Designing an antibody Fv against a bacterial SnoaL-like domain-containing protein

Target, a SnoaL-like domain-containing protein: MAGTNIELIRSLYDAFARRDEEFIAAALDPEVEFHQTEQLPWGGHYKGFPEGVHAFFTKLRSHVDSRPEVERCWEAGDAVVVVGRTRGQVRASGKPFDVPIVVIWKIRNGKIISFEPFIDTPAMLEALAA

Starting Fv, with each chain numbered sequentially: VH: EVQLVQSGAEVKKPGASVKVSCKASGYTYPALSTYWVRQAPGQGLEWIGEILIVIVIENFNEKFKSRATLTVDTSTSTAYLELSSLRSEDTAVYYCARGRRMAYWGQGTLVTVSS VL: DIQMTQSPSSLSASVGDRVTITCKASQNIDDELAWFQQKPGKAPKGLIYSANTYFSGVPSRFSGSGSGTDFTLTISSLQPEDFATYYCQQTDSLPYTFGQGTKVEIK

The two are predicted to dock like this:
């Protein structure tokens, strides 16, 4: 049935909002790869679940408390493209931020194999500035 | 089947710290996201906080935030609650729980704080 | 913090009785309510979550209903093993507060 991957990703964002970690963990392929621009303090290439995913979120949370918000999404082959916002506070300063983000999720056999966010990096860096 | 086994009872003096462990078995995931609840003698349940490992979030009841530390050792599937600056009113059974909506509970750890 | 108020605080009942326990939230929590059973000296055990969804292995004589601020746990025919204290918990907003409990005693 068309849209199975998009349904997974929409459920994933709902699971993030509800902090349904069992759903999130079940959706991730053991070989999943997380890619974030090295321009950010949590940037890099993180491989595998749980080790790589844990390392990514550990680094991210050391800098910000953030939550994702979906504005639109669509399927593009084995990918789901999500356009939305990342909102939250910088941990060190308490400064709020609300920046646009595009995320490319890739799915294979009902499991997420790749997460690659494209955040408004200048805006995010400006928020991180002390 | 998920089983959560907690460390044994502790007796502490006011001002001390206690560290309660919660070891999980029977799950396919190596990391354990854990919720902590306590129950003073003859009283109801009080939510202390949570440490969520997959998305790496810690949340606390504000009552405990300055004194509580939550950690997880993923290599041993063991979660820890450390509560510092203990007072007599911290005497309680401390429970760990995990799973969706706290489906799985440890047996509880009695911590007694007396001068 | 969201206050969760249970009624009654205690009740006495006989085996076979229909028992109703209510839980009221100080603000709307949609369906984010769970019910737990606790016997003396034991850890709590989940009965119902999301207002009316069963935890694994829960007997059908237990049922949950409600949404918004008013919720009910019903035991259709009380059994000897159901004498326990029952707690509701909201899972809508941090901190995830419990009700004060309802003790169900044998008459």
């Amino acid at each position: 049935m068309a849209g199975t991957n998009i349904e997974l990703i929409r459920s994933l964002y709902d699971a993030f909002a509800r902090r349904d970690e069992e759903f999130i963990a079940a959706a991730l392929d053991p070989e999943v790869e997380f890619h974030q621009t090295e321009q950010l303090p949590w940037g890099g290439h993180y491989k595998g679940f749980p080790e790589g995913v844990h390392a990514f979120f550990t680094k991210l949370r050391s800098h910000v408390d953030s939550r994702p918000e979906v504005e639109r999404c669509w399927e593009a082959g084995d990918a789901v493209v999500v356009v939305g916002r990342t909102r939250g506070q910088v941990r060190a300063s308490g400064k709020p931020f609300d920046v646009p983000i595009v995320v490319i999720w890739k799915i294979r056999n009902g499991k997420i194999i790749s997460f690659e966010p494209f955040i408004d990096t200048p805006a995010m860096l400006e928020a991180l500035a002390a | 089947e998920v089983q959560l086994v907690q460390s044994g009872a502790e007796v502490k003096k006011p001002g001390a710290s206690v560290k309660v462990s919660c070891k999980a078995s029977g799950y396919t995931y190596p990391a354990l996201s854990t919720y902590w609840v306590r129950q003073a003698p003859g009283q109801g349940l009080e939510w202390i906080g949570e440490i969520l490992i997959v998305i790496v979030i810690e949340n606390f009841n504000e009552k405990f935030k300055s004194r509580a530390t939550l950690t997880v050792d993923t290599s041993t599937s063991t979660a820890y609650l450390e509560l510092s600056s203990l007072r007599s009113e911290d005497t309680a059974v401390y429970y760990c729980a995990r799973g969706r909506r706290m489906a799985y509970w440890g047996q509880g750890t009695l911590v007694t704080v007396s001068s | 913090d969201i206050q969760m108020t249970q009624s009654p605080s205690s009740l006495s009942a006989s085996v076979g009785d229909r028992v109703t326990i209510t839980c009221k939230a100080s603000q709307n929590i949609d369906d984010e309510l769970a019910w737990f059973q606790q016997k003396p000296g034991k850890a709590p055990k989940g009965l119902i979550y999301s207002a009316n969804t069963y935890f694994s292995g829960v007997p059908s004589r237990f049922s949950g209903s409600g949404s918004g601020t008013d919720f009910t746990l019903t035991i259709s025919s009380l059994q000897p093993e159901d004498f326990a204290t029952y707690y509701c918990q909201q899972t809508d907003s941090l901190p995830y507060t419990f009700g004060q409990g309802t003790k169900v005693e044998i008459k």

All structures and outcomes here are predictions drawn from a modeled interface, not measurements.

1. Heavy-chain V54→L, in CDR-H2, ranks worse than the starting design, which remains the running best. Valine lies against target E21, I24 and F49 and makes a backbone hydrogen bond with E21. Leucine keeps these and also reaches target A25 and V53, but neighboring heavy-chain I55 loses contact with target R19. The longer side chain may nudge the loop out of place, so touching more residues need not mean fitting better.

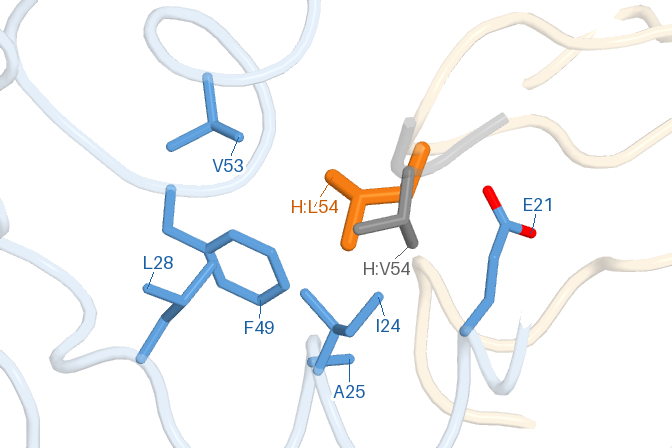
Heavy-chain V54→L near target E21, I24, A25, F49 and V53, with the old side chain gray, the new one orange and target residues blue. Each close-up shows one of several predicted models, with close polar atoms joined by dashes; some don't hold up in repeat predictions, and the text doesn't count them.

2. Heavy-chain R100→V, in CDR-H3, scores level with the running best and is not kept. Arginine forms a salt bridge with target D20 but also sits near the positive charge of target R18. Valine still touches D20 and has neither charge interaction. Losing an attraction and a repulsion together may roughly cancel out. Elsewhere, heavy-chain V56 loses contact with target T58.

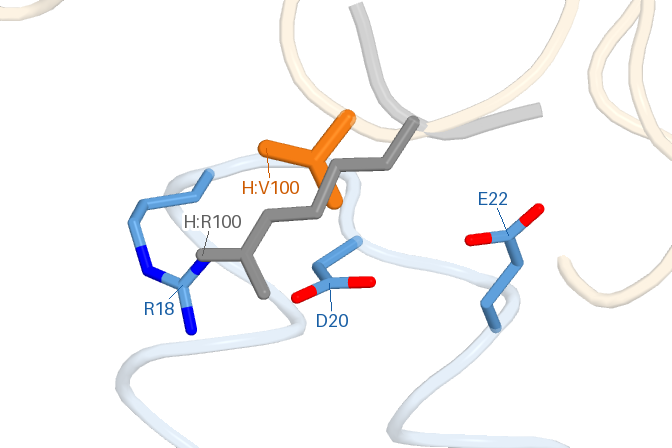
Heavy-chain R100→V beside target R18, D20 and E22.

3. With heavy-chain V56→I, in CDR-H2, the design scores far below the running best. Both residues rest against target H54, F57, T58 and R61, so the contacts do not explain the drop. One possibility is that valine already fills the space along this helix, leaving no room for the extra carbon of isoleucine.

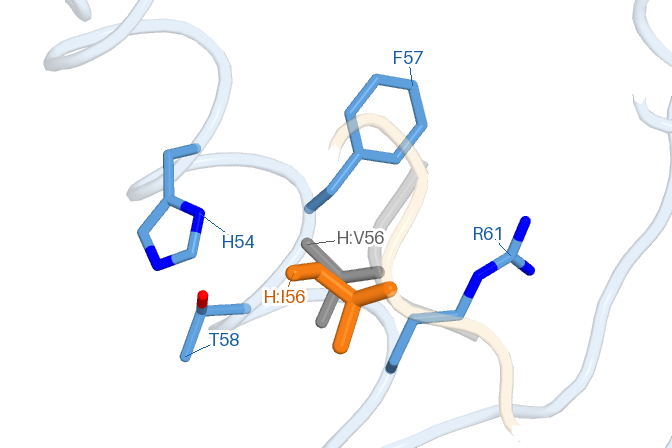
Heavy-chain V56→I with target H54, F57, T58 and R61.

4. Heavy-chain I53→Y, also in CDR-H2, ranks better and becomes the running best. Isoleucine contributes only a backbone hydrogen bond with target E21. Tyrosine retains it, adds another with target H54 and lies against that histidine, a plausible partner for an aromatic ring. Nearby, heavy-chain V56 gains a backbone hydrogen bond with target R61, while heavy-chain V54 loses contact with target I24. The gain probably reflects closer engagement of the helix bearing H54 and R61.

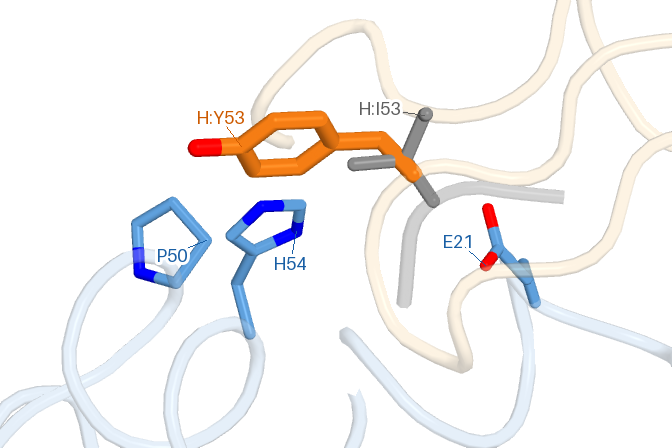
Heavy-chain I53→Y near target E21, P50 and H54.

5. Heavy-chain Y53→Q scores below the new running best. Glutamine preserves the backbone hydrogen bonds with target E21 and H54 but does not pack against the histidine. The bond between heavy-chain V56 and target R61 also goes, as does the packing of heavy-chain R100 against target D20. A flexible polar side chain seems a poor substitute for the broad face of tyrosine.

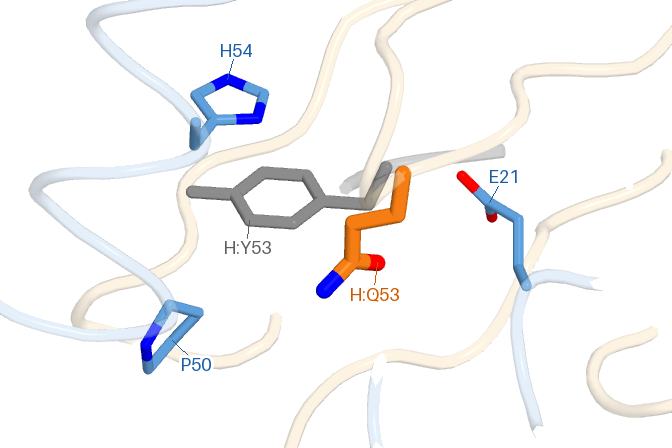
Heavy-chain Y53→Q with target E21, P50 and H54.

6. The design carrying heavy-chain Y53→T ranks worse than the running best. Threonine keeps the backbone bonds but appears too short to cover target H54, which heavy-chain T74 now touches instead. Heavy-chain I55 loses its packing against target E21, heavy-chain R100 its packing against target D20, and heavy-chain V56 its bond with target R61. The new contact evidently does not compensate.

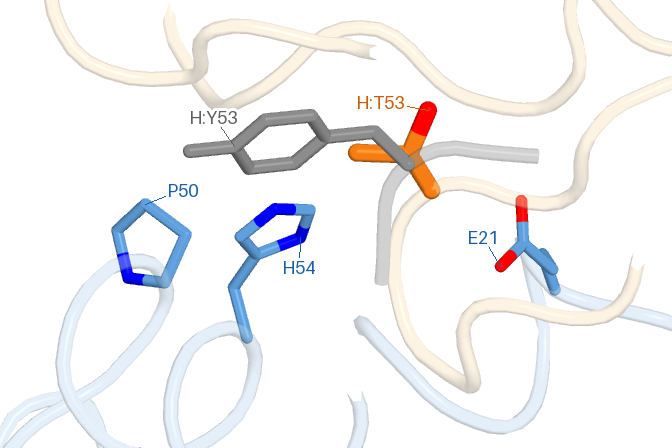
Heavy-chain Y53→T beside target E21, P50 and H54.

7. Heavy-chain Y53→N scores below the running best. Again the backbone bonds persist, the packing against target H54 passes to heavy-chain T74, and heavy-chain R100 no longer presses against target D20. This time the bond between heavy-chain V56 and target R61 survives, so its loss cannot be the whole explanation for the declines at this position.

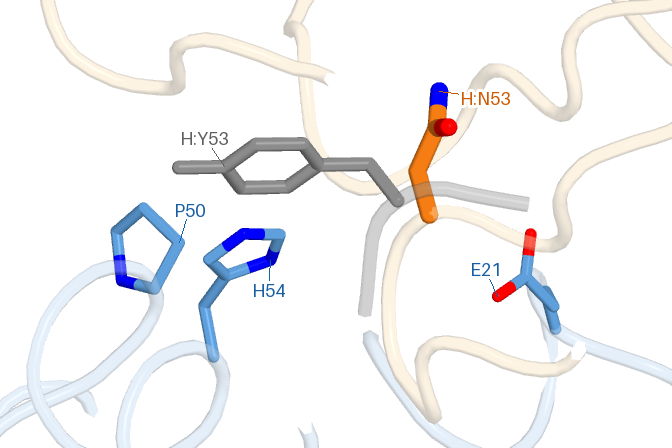
Heavy-chain Y53→N near target E21, P50 and H54.

8. Heavy-chain Y53→L gives a design that ranks worse than the running best. Leucine holds the backbone bonds without lying against target H54. Heavy-chain Y29 picks up target P50, while heavy-chain V56 loses its bond with target R61. As with the original isoleucine, hydrophobic bulk alone does not appear to be enough.

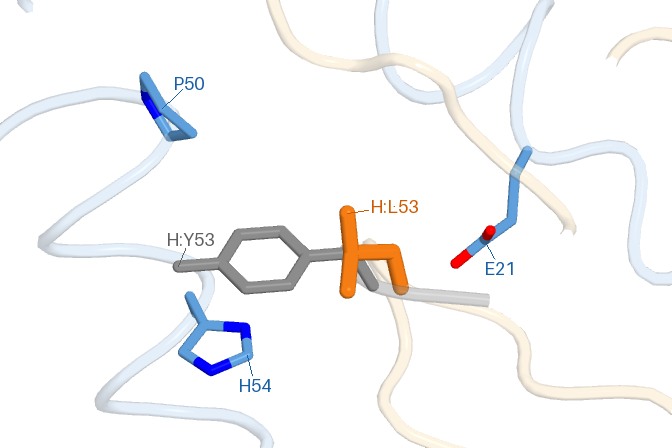
Heavy-chain Y53→L with target E21, P50 and H54.

9. Heavy-chain Y53→F scores below the running best, so tyrosine stays. Phenylalanine lacks only the hydroxyl, yet it too keeps the backbone bonds while losing the packing against target H54. Packing is also lost between heavy-chain I55 and target R19 and E21, and between heavy-chain R100 and target D20. The hydroxyl may help position the ring, although no hydrogen bond is specifically assigned to it. Of the residues tried here, only tyrosine rests against the histidine.

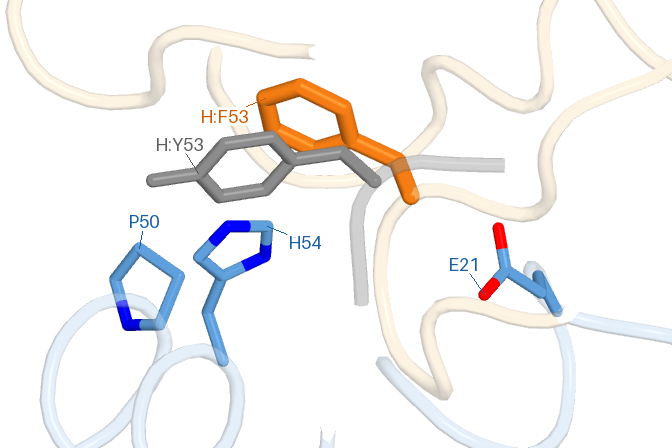
Heavy-chain Y53→F beside target E21, P50 and H54.

10. Heavy-chain Y29→W, in CDR-H1, ranks about the same as the running best and is not carried forward. In the running best, this tyrosine touches target A26. Tryptophan finds no consistent partner, and heavy-chain R100 loses its packing against target D20. That these losses cost so little suggests the tyrosine plays a peripheral role.

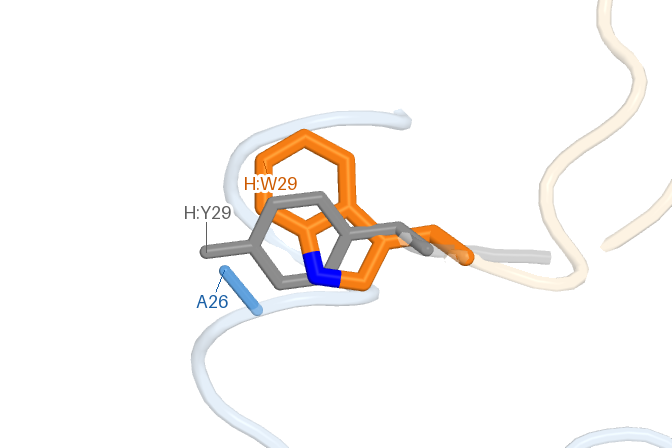
Heavy-chain Y29→W near target A26.

11. Heavy-chain V56→L ranks far worse than the running best. Valine contacts target H54, F57 and T58 and has a backbone hydrogen bond with target R61; leucine retains only F57 and T58. Heavy-chain I55 also loses its packing against target R19 and E21. New contacts from heavy-chain V54 to target A25 and heavy-chain T74 to target H54 do not rescue the design. Since isoleucine and leucine both cause large drops, a tight size limit is the likeliest reading.

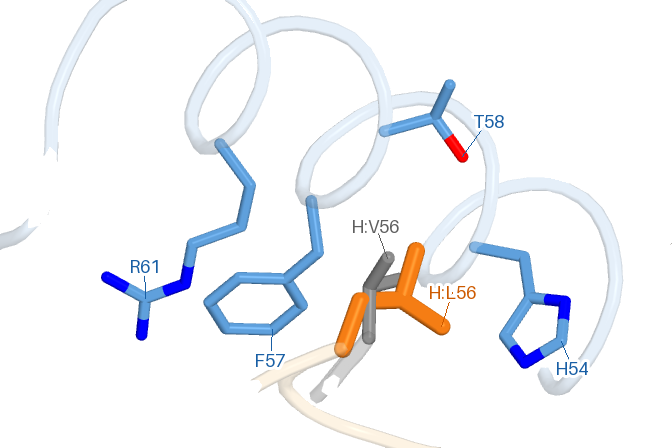
Heavy-chain V56→L with target H54, F57, T58 and R61.

12. Heavy-chain I57→Q, in CDR-H2, leaves the ranking essentially unchanged, and isoleucine is retained. Isoleucine lies against target R19 and R61, whereas glutamine only grazes R19. Light-chain L94 gains contact with that arginine, and heavy-chain I55 loses its packing against target E21. The light-chain contact may offset the losses, or this position may simply contribute little.

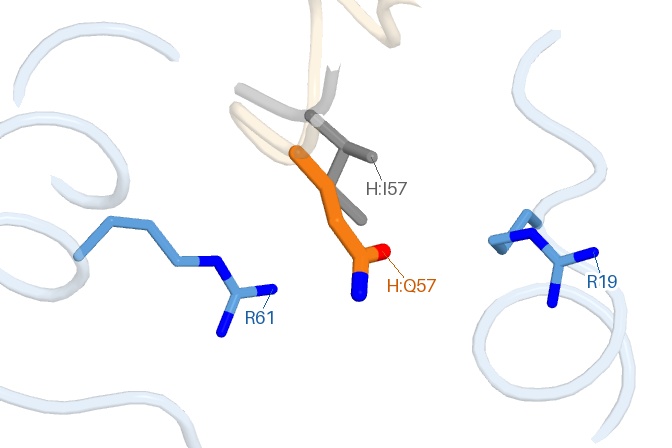
Heavy-chain I57→Q beside target R19 and R61.

13. With heavy-chain R100→Y, the design scores above the running best and replaces it. Tyrosine gives up the salt bridge with target D20 but still rests against that residue, and it adds both packing and a hydrogen bond with target R18. Heavy-chain Y29 also gains contact with target F49. A neutral ring with a polar tip seems well suited to a patch of mixed charge. Valine made no difference in the starting design, which suggests that the new contacts matter more than removing the charge.

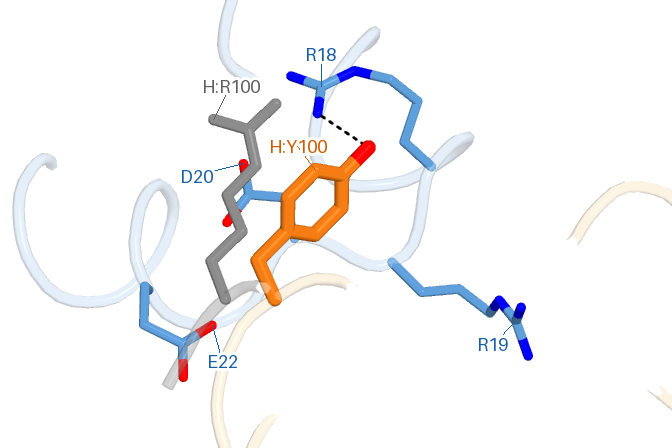
Heavy-chain R100→Y near target R18, R19, D20 and E22.

14. Heavy-chain I55→L, in CDR-H2, ranks better and is carried forward in the running best. Isoleucine contacts target F16, R19 and F57, with backbone hydrogen bonds to target E21 and R61. Leucine keeps all of these and adds packing against target E21 and I24, while heavy-chain I57 gains contact with target R19. The two side chains are isomers, so the benefit probably comes from shape: branching farther from the backbone may fit this largely hydrophobic site more closely.

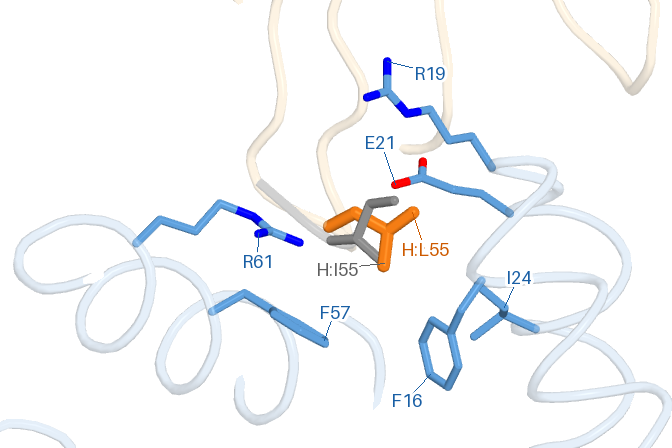
Heavy-chain I55→L among target F16, R19, E21, I24, F57 and R61.

15. Heavy-chain L55→M scores on a par with the running best, which keeps its leucine. Methionine loses target F57 but preserves the other contacts, including target I24 and the backbone bonds, and heavy-chain L32 now touches target A25. The site appears to accept either of these similarly sized hydrophobic residues, neither of which branches next to the backbone.

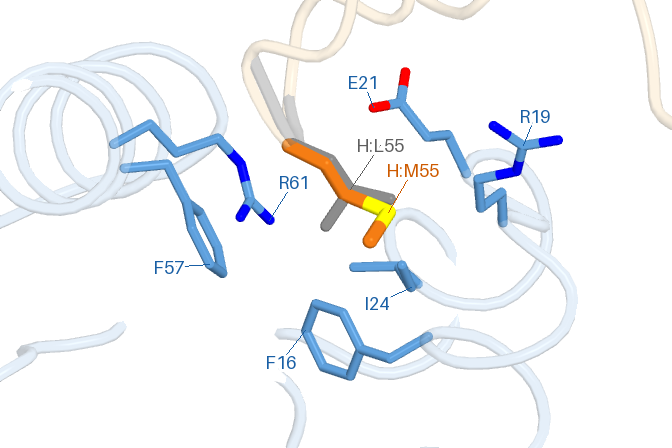
Heavy-chain L55→M among target F16, R19, E21, I24, F57 and R61.

16. Heavy-chain L52→Y, in CDR-H2, ranks about even with the running best and is not adopted. Both residues lie against target R19 and E21. With tyrosine, heavy-chain S33 loses its hydrogen bond to target E21, and heavy-chain E50 its salt bridge with target R19. The contacts do not show why these losses carry no clear penalty.

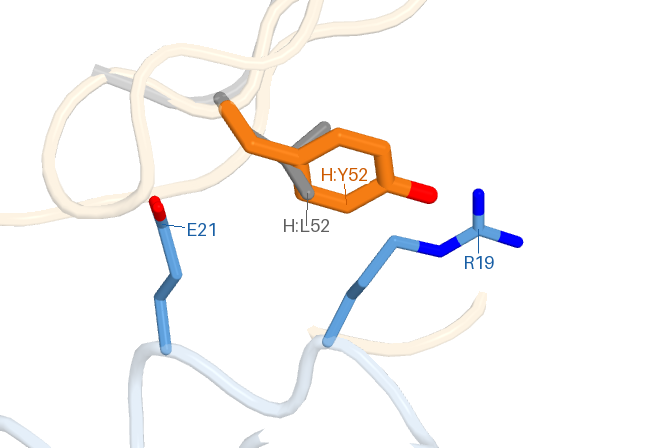
Heavy-chain L52→Y beside target R19 and E21.

17. Heavy-chain Y27→K, in CDR-H1, scores much the same, and the running best stands. Tyrosine only brushes target E22, and lysine has no lasting contact with the target. Elsewhere, heavy-chain T74 gains a hydrogen bond with target E51. The result is consistent with a mutation at the edge of the interface.

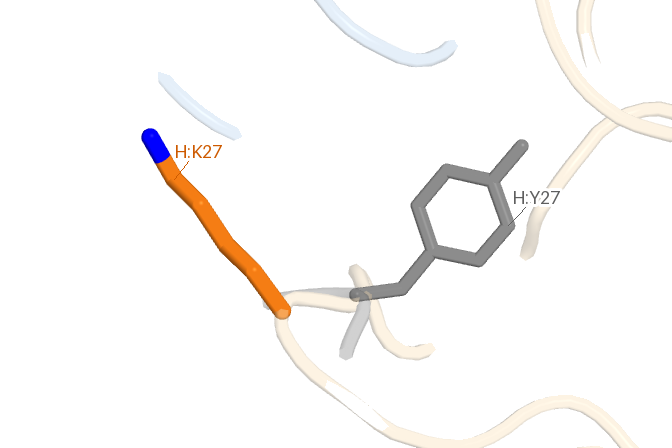
Heavy-chain Y27→K, with the old binder laid onto the new pose and no target residue close enough to draw.

The best design overall is design 14, which combines the heavy-chain mutations I53→Y, I55→L and R100→Y with an unchanged light chain. It ranks far better than the starting design, and its interface is predicted with confidence.

Final sequence: VH: EVQLVQSGAEVKKPGASVKVSCKASGYTYPALSTYWVRQAPGQGLEWIGEILYVLVIENFNEKFKSRATLTVDTSTSTAYLELSSLRSEDTAVYYCARGYRMAYWGQGTLVTVSS VL: DIQMTQSPSSLSASVGDRVTITCKASQNIDDELAWFQQKPGKAPKGLIYSANTYFSGVPSRFSGSGSGTDFTLTISSLQPEDFATYYCQQTDSLPYTFGQGTKVEIK

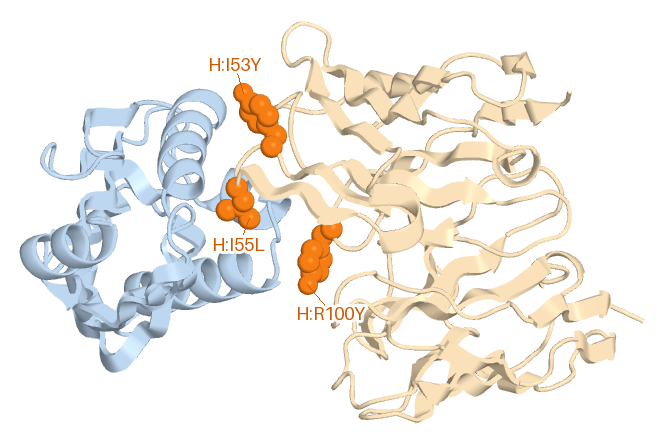
The final complex, with the target pale blue, the binder pale orange and the side chains that differ from the start as orange spheres.

The predictions favor a binder whose CDR-H2 carries the interface, spanning target residues F16 to I24 and F49 to R61, with backbone hydrogen bonds to target E21, H54 and R61. Heavy-chain position 53 does best with tyrosine against target H54. Heavy-chain 55 prefers leucine, or about equally methionine, beside target F16 and I24. Heavy-chain 54 and 56 favor compact valines. In CDR-H3, tyrosine at heavy-chain 100 suits the oppositely charged target pair R18 and D20.

The changes that the predictions disfavor are larger aliphatic residues at heavy-chain 54 and especially 56, and replacements for heavy-chain Y53, even phenylalanine. Heavy-chain 27, 29, 52 and 57 each tolerate the mutation tried, without benefit. Predicted binding to this target seems to depend more on the exact shape of a few central side chains than on added bulk.